Researcher: The target is an immunoglobulin-like domain-containing protein from Bacteroidaceae.

Target sequence: MRAITFYLFSLSILLMGCTEKTAKDTKNIADADTTVICSSESVLAGFYNLGTTTQMKVIQGHYTPDSKLIFAVVLNPQHFRLSYGYDWTLEKWEKNKWIRPKMKVTEFVYSDELIGPISDFLCLQFPIEHYEIALGRYRILTSVDNDREEIKLSAEFEIK

Starting minibinder: SAEERKRELRRQLFALLRKAKNAIIYIEDGYAGTKEGQKLFEKLLEIMKEAEELIAKYREFFEDIISSERYKKIKEKVEELKRLY

In silico complex, binder last:
């Protein structure tokens, strides 16, 4: 179960090795309106303004109670080498407060440390299928580490 | 180099703390009060033991981490769960 961020690794290499690979074909993501797929082209099209701090945003898409993954991007303008893992938290907005939804009974997955490339973006996938999901307003809470500190991240999204 | 080794050791401790937090999340959100929760708690104790051993060996590299809210909250959760199991 270690498939969260392979795409950012590839993006970093492309930027270094071939900047010129701008002719790289992006058609393999042409149907992103039904599912949002983390890739260099989708990320660049939606998040060209990196800002100045490390932030996380959910990639816009069609998230339903049947969705398996929430796709997010961490904007990395300071070009940290970021490490991360599976210690994310889901919260649902109900009755003027954030509550923790019930997790489906699943087998615990031992998480490994993941290290992203030094790049503008780190693409993350959150397995929302681990939780009992209804329509509503949600947020993801997680963190990434640079060599010095924990950087706390959050992003809201909606299940429709 | 010495800086590379410090960075690697700090990354190792961060990874252990992530594993601990992940286990705590699963116990609290999915397995509280179950036999699976007991098994996860035993795993959490193993992770914490490894973290404490690393800290004991290289404490000077981790002073800021040891004093952080992240570490303190994990330790508090572990003590809380000990009362349940």
């Amino acid at each position: 179960m270690r498939a969260i961020t392979f795409y950012l690794f590839s993006l970093s290499i492309l930027l270094m090795g071939c900047t010129e690979k701008t002719a790289k074909d992006t058609k393999n993501i042409a149907d992103a309106d039904t599912t949002v797929i983390c890739s260099s082209e989708s990320v660049l099209a939606g998040f060209y303004n990196l800002g100045t701090t490390t932030q996380m945003k959910v990639i816009q898409g069609h998230y339903t109670p049947d969705s398996k993954l929430i796709f997010a991007v961490v904007l990395n303008p300071q070009h940290f080498r970021l490490s991360y893992g599976y210690d994310w938290t889901l919260e649902k907005w109900e009755k003027n407060k954030w509550i923790r939804p019930k997790m489906k009974v699943t087998e615990f997955v031992y998480s490994d440390e993941l290290i992203g490339p030094i790049s503008d973006f780190l693409c993350l996938q959150f397995p929302i299928e681990h939780y009992e999901i209804a329509l509503g307003r949600y947020r993801i809470l997680t963190s990434v580490d640079n060599d010095r500190e924990e950087i706390k991240l959050s992003a809201e999204f909606e299940i429709k | 180099s010495a800086e590379e080794r410090k960075r690697e050791l700090r990354r190792q401790l961060f990874a252990l703390l992530r594993k601990a937090k992940n286990a705590i999340i699963y116990i609290e959100d999915g397995y509280a009060g179950t036999k699976e929760g007991q098994k996860l708690f035993e795993k959490l104790l193993e992770i914490m033991k490894e973290a404490e051993e690393l800290i004991a060996k290289y404490r000077e590299f981790f002073e800021d981490i040891i004093s952080s809210e992240r570490y303190k909250k994990i330790k508090e959760k572990v003590e809380e769960l000990k009362r349940l199991y």

Modeller: All structures and binding effects here are model predictions, and experiments might show something different.

Researcher: What does R18E/L40F do to the binder?

Modeller: It is expected to hurt badly. Binder R18, in helix 1, forms salt bridges with target D87 and D145, while L40, in helix 2, rests on target F108. The variant has no reliable pose. Glutamate would plausibly repel those aspartates, though L40F may contribute.

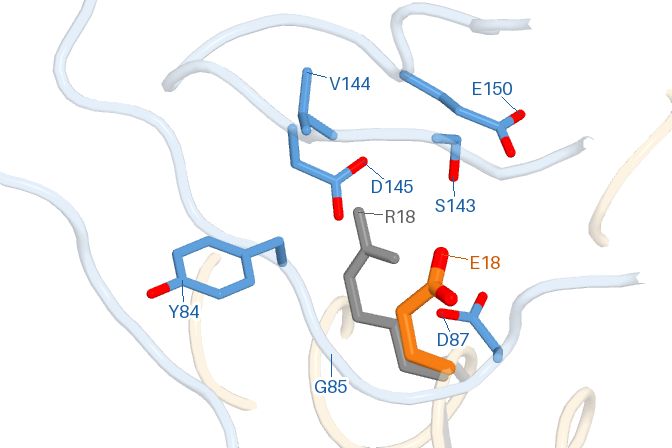
R18E overlaid on the earlier pose near target D87 and D145, with the old side chain gray, the new one orange and target residues blue. Only one of the repeated predictions is pictured each time, with dashes for its possible hydrogen bonds; the text follows the consensus of the predictions, so the two can differ.

Researcher: And K6E/N22Q?

Modeller: The modelled interface improves, making this the running best. Like asparagine, Q22 lies against target Y86 and D87, but it trades packing on F108 for hydrogen bonds to S111 and the V109 backbone. Its extra reach may be the reason. Position 6 makes no lasting target contact either way, though its share can't be separated.

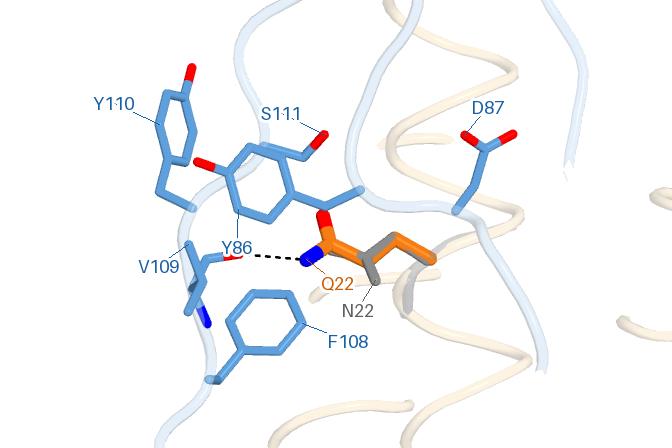
N22Q with target Y86, D87, V109 and S111.

Researcher: How does I25E/Y31E compare with that?

Modeller: It is predicted to bind far worse. I25 lies against target D87 and T89, whereas E25 only grazes T89. In the binder's loop, Y31 hydrogen-bonds to the backbone of target V105 and T106, and E31 loses that hold. Charge probably substitutes poorly for these packing side chains, especially beside an aspartate.

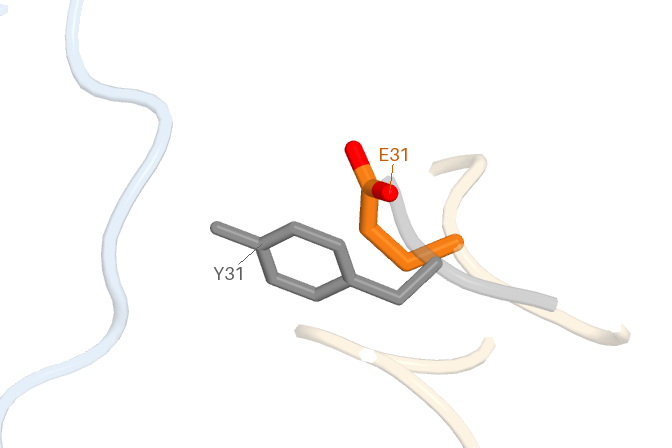
Y31E with the old binder overlaid on the new pose and no target residue close enough to draw.

Researcher: What about R10Y/E28Q?

Modeller: The prediction is essentially unchanged, so the running best stays. Y10 packs against and hydrogen-bonds to target R148, which R10 only brushes here. Meanwhile, Q28 gives up the salt bridge from E28 to target R100. The effects may cancel, or both may be small.

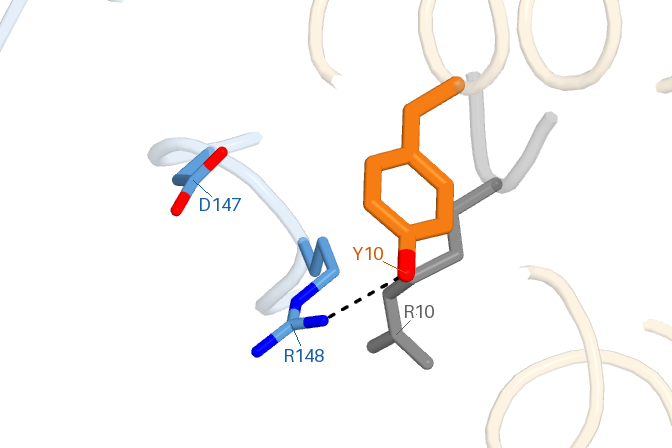
R10Y with target D147 and R148.

Researcher: What happens with L45E/R70Q?

Modeller: The modelled interface deteriorates sharply. From helix 4, R70 pairs with target D145 and E150. Neutral Q70 hydrogen-bonds to E150 but can't form those salt bridges, and binder R18 also loses its bridge to D87. L45E stays off the target, although a charge replacing leucine could disturb the binder's fold.

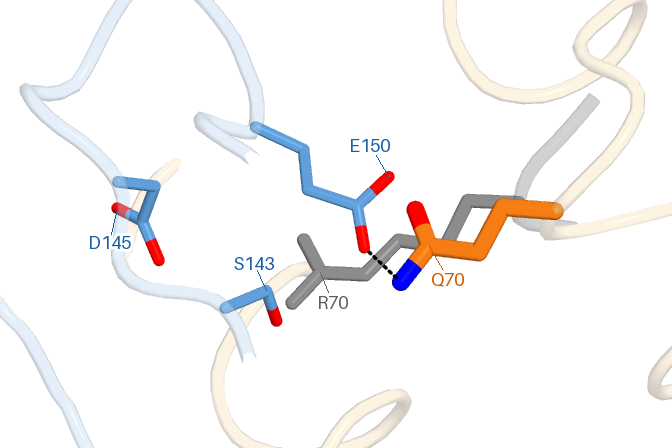
R70Q with target S143, D145 and E150.

Researcher: And K19I/K21D/A23L/Y26F?

Modeller: That is a large predicted loss. K21 lies against target D87, while D21 puts a negative charge near target E150, a plausible cause. I19 touches target Y110 instead of S111. L23 stays on target F108, and F26 on M103 and F108. No swap is isolated.

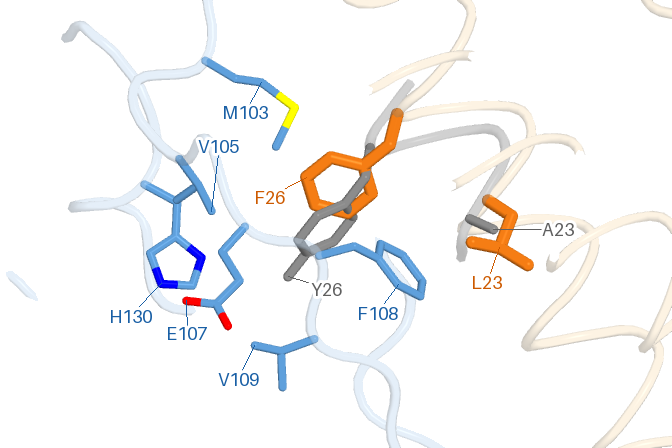
Y26F and A23L with target M103, V105 and F108.

Researcher: How does Q22N/L40W fare?

Modeller: It is expected to hurt. Back at asparagine, position 22 touches target D87 and S111 but loses the hydrogen bonds to S111 and V109. That fits a preference for glutamine's length. W40 still meets target F108, though its bulk could also carry a cost.

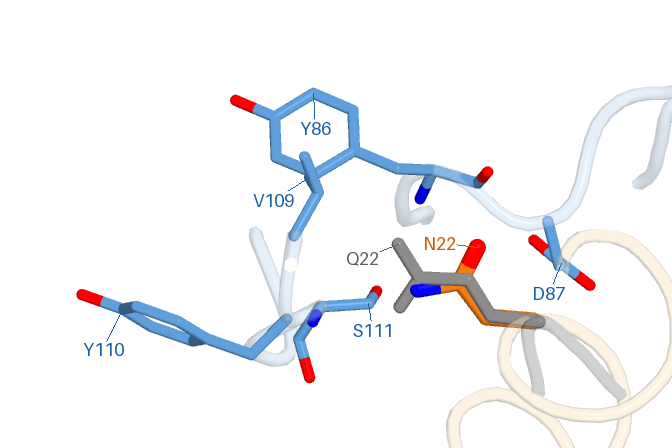
Q22N with target D87, V109 and S111.

Researcher: What about R18E/L40E?

Modeller: This variant is predicted to bind much worse, with no dependable pose. The swaps remove R18's salt bridges and its hydrogen bonds to target S83 and S143, and put a charge where L40 meets target F108. A similar result with either L40 replacement points toward R18E, without proving it.

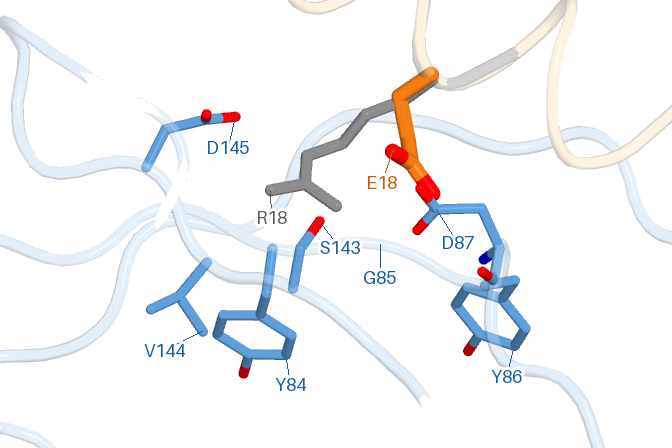
R18E overlaid on the earlier pose near target D87, S143 and D145.

Researcher: What does R11S/D29N change?

Modeller: The modelled interface deteriorates. S11 no longer sits near the like-charged target R81, but it forfeits the salt bridge to D147. N29 keeps the backbone hydrogen bond with target M103 while losing the bridge to R100 and the hydrogen bond to Y131. Since asparagine resembles aspartate in shape, charge may be what matters there.

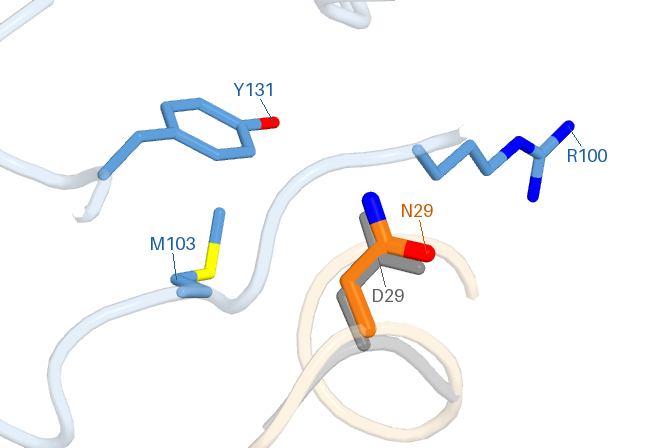
D29N with target R100, M103 and Y131, the old binder overlaid on the new pose.

Researcher: And R11N/K19F/Q22M/R70V?

Modeller: Together they are expected to hurt severely, and no trustworthy pose emerges. The arginines that bridge to target D147, D145 and E150 are gone, and hydrophobic side chains replace K19 and Q22 beside target S111. Stripping positive charge from this acidic surface is a likely cause.

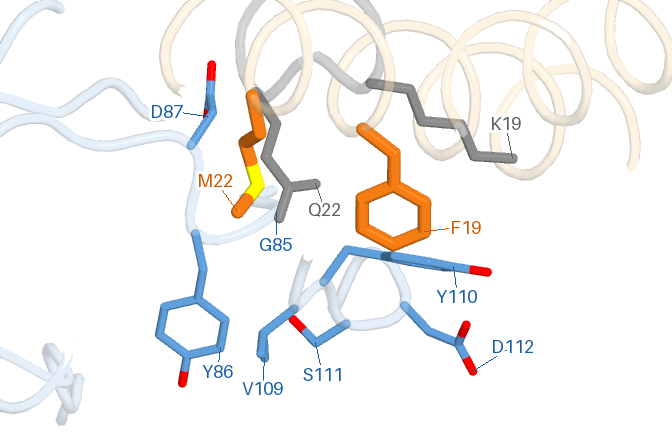
Q22M and K19F with target Y86, D87, S111 and D112.

Researcher: How about A15H/R18W/D29M/Y31N?

Modeller: The predicted loss is large, and the binder's placement becomes uncertain. Tryptophan and methionine can't reproduce the salt bridges of R18 and D29. Histidine adds bulk where A15 meets target E113, and asparagine removes the ring that lies on target T106. Any of these could contribute.

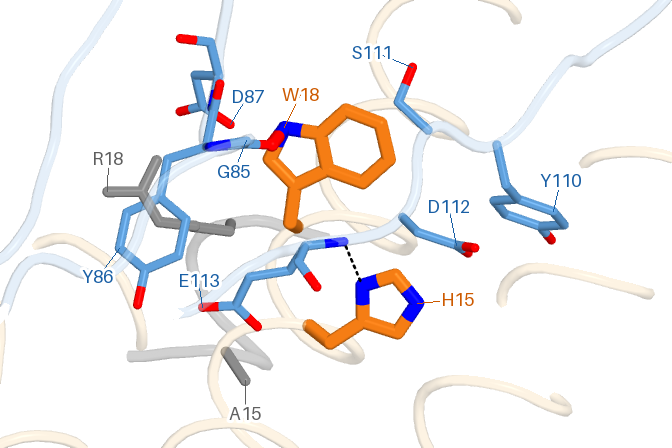
R18W and A15H with target Y86, D87 and E113.

Researcher: What comes of A15D/R18N/I25L/D29R?

Modeller: It is predicted to bind far worse, again without a credible pose. On the earlier geometry, D15 would face target E113 and R29 would face target R100, inviting repulsion at each. N18 lacks arginine's charge and reach. The milder I25L, beside target T89, can't be judged in this company.

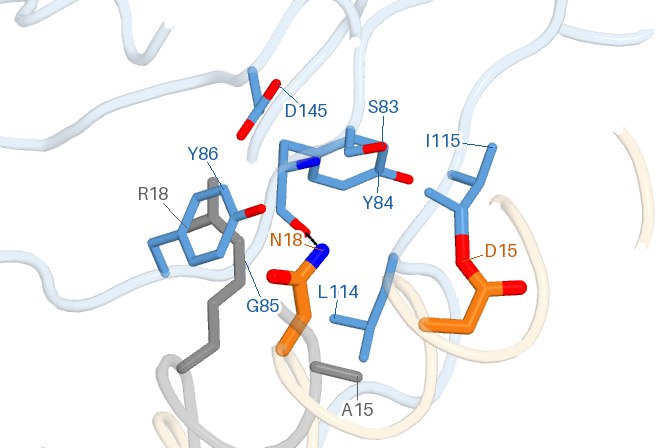
R18N and A15D with target S83, Y84 and D145.

Researcher: And Q22M/Y26F/E69P/R70E?

Modeller: These swaps are expected to hurt greatly, leaving the pose unresolved. R70E reverses the charge facing target D145 and E150, and proline at 69, though off the interface, could distort helix 4. M22 can't supply glutamine's hydrogen bonds, while F26 drops the hydroxyl from the ring on target M103 and F108.

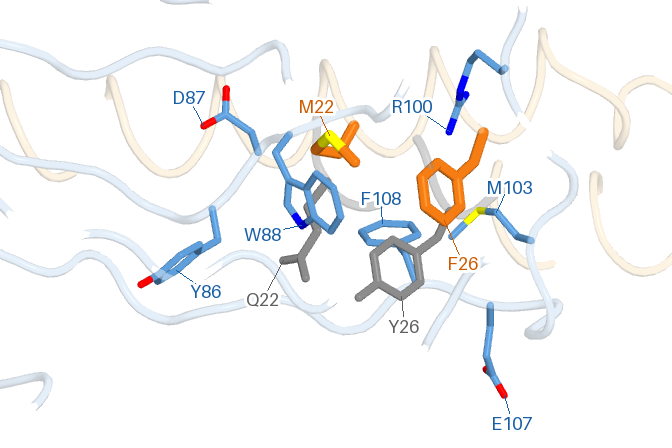
Q22M and Y26F with target Y86, D87, M103 and F108.

Researcher: What does Y31F/K73E do?

Modeller: It gives a predicted gain and becomes the running best. F31 gives up tyrosine's hydrogen bonds to the target backbone but packs more broadly, across V105, T106, E107 and F108. K73E removes a positive charge near target K152 and makes no lasting contact itself. Wider ring packing, reduced repulsion or both could be responsible.

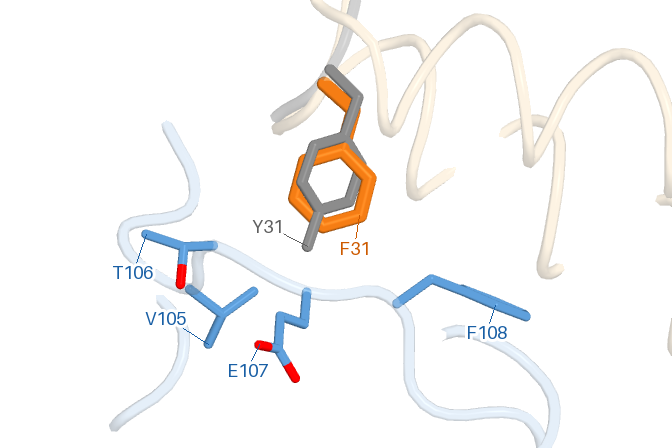
Y31F with target V105, T106, E107 and F108, the old binder overlaid on the new pose.

Researcher: From there, what about Q22K/I25Q/Y26F/K39A?

Modeller: The modelled interface deteriorates greatly. K22 keeps its packing but loses the hydrogen bond to target S111. Q25 trades packing on target D87 and T89 for hydrogen bonds to Y131 and the W88 backbone. F26 keeps its partners, and position 39 stays off the target. Binder R18 loses its bridge to D87, so new hydrogen bonds may not repay disruption nearby.

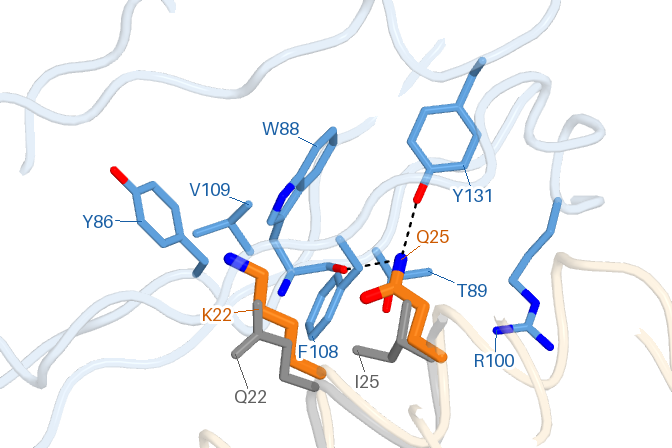
Q22K and I25Q with target Y86, W88, T89 and Y131.

Researcher: And R10Q/F14D?

Modeller: The pair is predicted to bind worse. Q10 loses the hydrogen bond to the target's R148 backbone. F14 rests on target D145, so aspartate there replaces packing with like charges. Since an earlier variant tolerates tyrosine at 10, F14D seems the likelier cause.

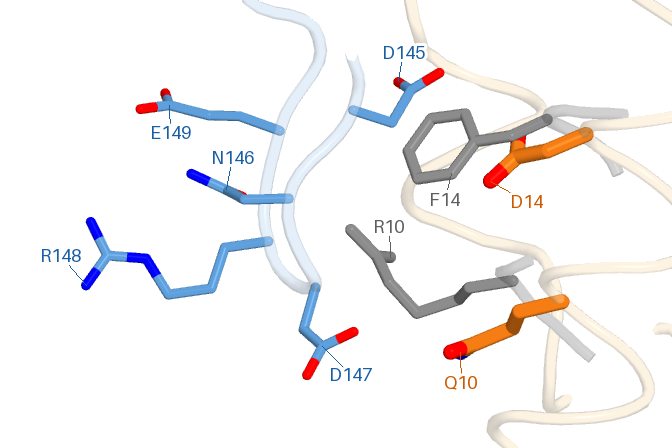
F14D and R10Q with target D145 and R148.

Researcher: What is the effect of E36Q/F62L?

Modeller: Predicted binding stays about level, and neither swap is kept. E36, in helix 2, skims target T106, and Q36 only skims T106 and E107. Position 62, in helix 3, has no lasting target contact with either side chain.

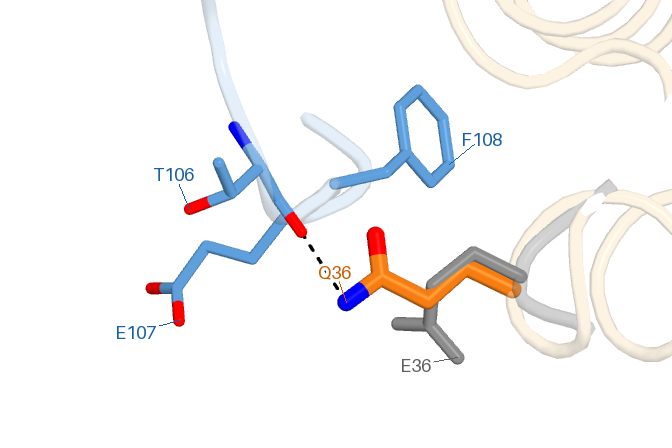
E36Q with target T106, E107 and F108.

Researcher: And E36Q/F41L/L44A/I66V?

Modeller: This combination is expected to help, and it becomes the running best. Q36 now hydrogen-bonds to the target's T106 backbone, although binder F31 loses contact with F108. The other swaps shrink hydrophobic side chains that stay off the target. Because E36Q brings no gain alongside F62L, they may let the helices settle differently, but the contacts don't establish that.

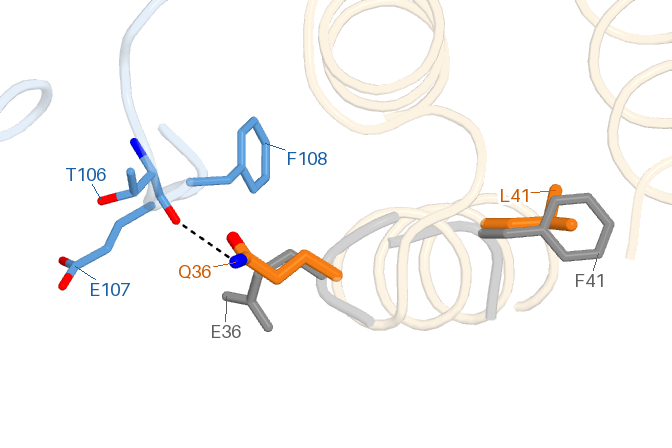
E36Q and F41L with target T106, E107 and F108.

Researcher: Which design is best overall?

Modeller: That variant, carrying K6E/N22Q/Y31F/E36Q/F41L/L44A/I66V/K73E. It is predicted to bind far better than the start, and its modelled interface is confident.

Final sequence: SAEERERELRRQLFALLRKAKQAIIYIEDGFAGTKQGQKLLEKALEIMKEAEELIAKYREFFEDIVSSERYKEIKEKVEELKRLY

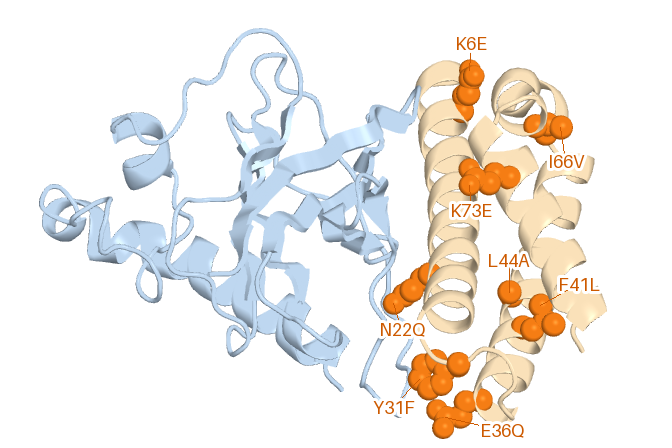
The final complex, with the target pale blue, the binder pale orange and side chains that differ from the start as orange spheres.

Researcher: What does this target want from a binder?

Modeller: The predictions favor matching charges along a mostly loop-built surface. Binder R18 appears central, bridging target D87 and D145 and hydrogen-bonding to S83 and S143. R11 pairs with target D147, and R70 with D145 and E150. Near target R100 the preference reverses, favoring an acid at binder 29, which also hydrogen-bonds to Y131.

For packing, they favor binder F14 on target D145, I25 on D87 and T89, Y26 and L40 on F108, and an aromatic ring at 31 along V105 to E107. Glutamine suits binder 22, though in the final model it packs on target Y86, D87 and F108 without its earlier hydrogen bonds. Q36 can reach the target's T106 backbone.

They disfavor acids at binder 14, 15, 18, 21, 25, 31 and 70, and losing the charge at 18, 29 or 70. Every variant combines swaps, so these preferences are inferences, best supported where a pattern recurs.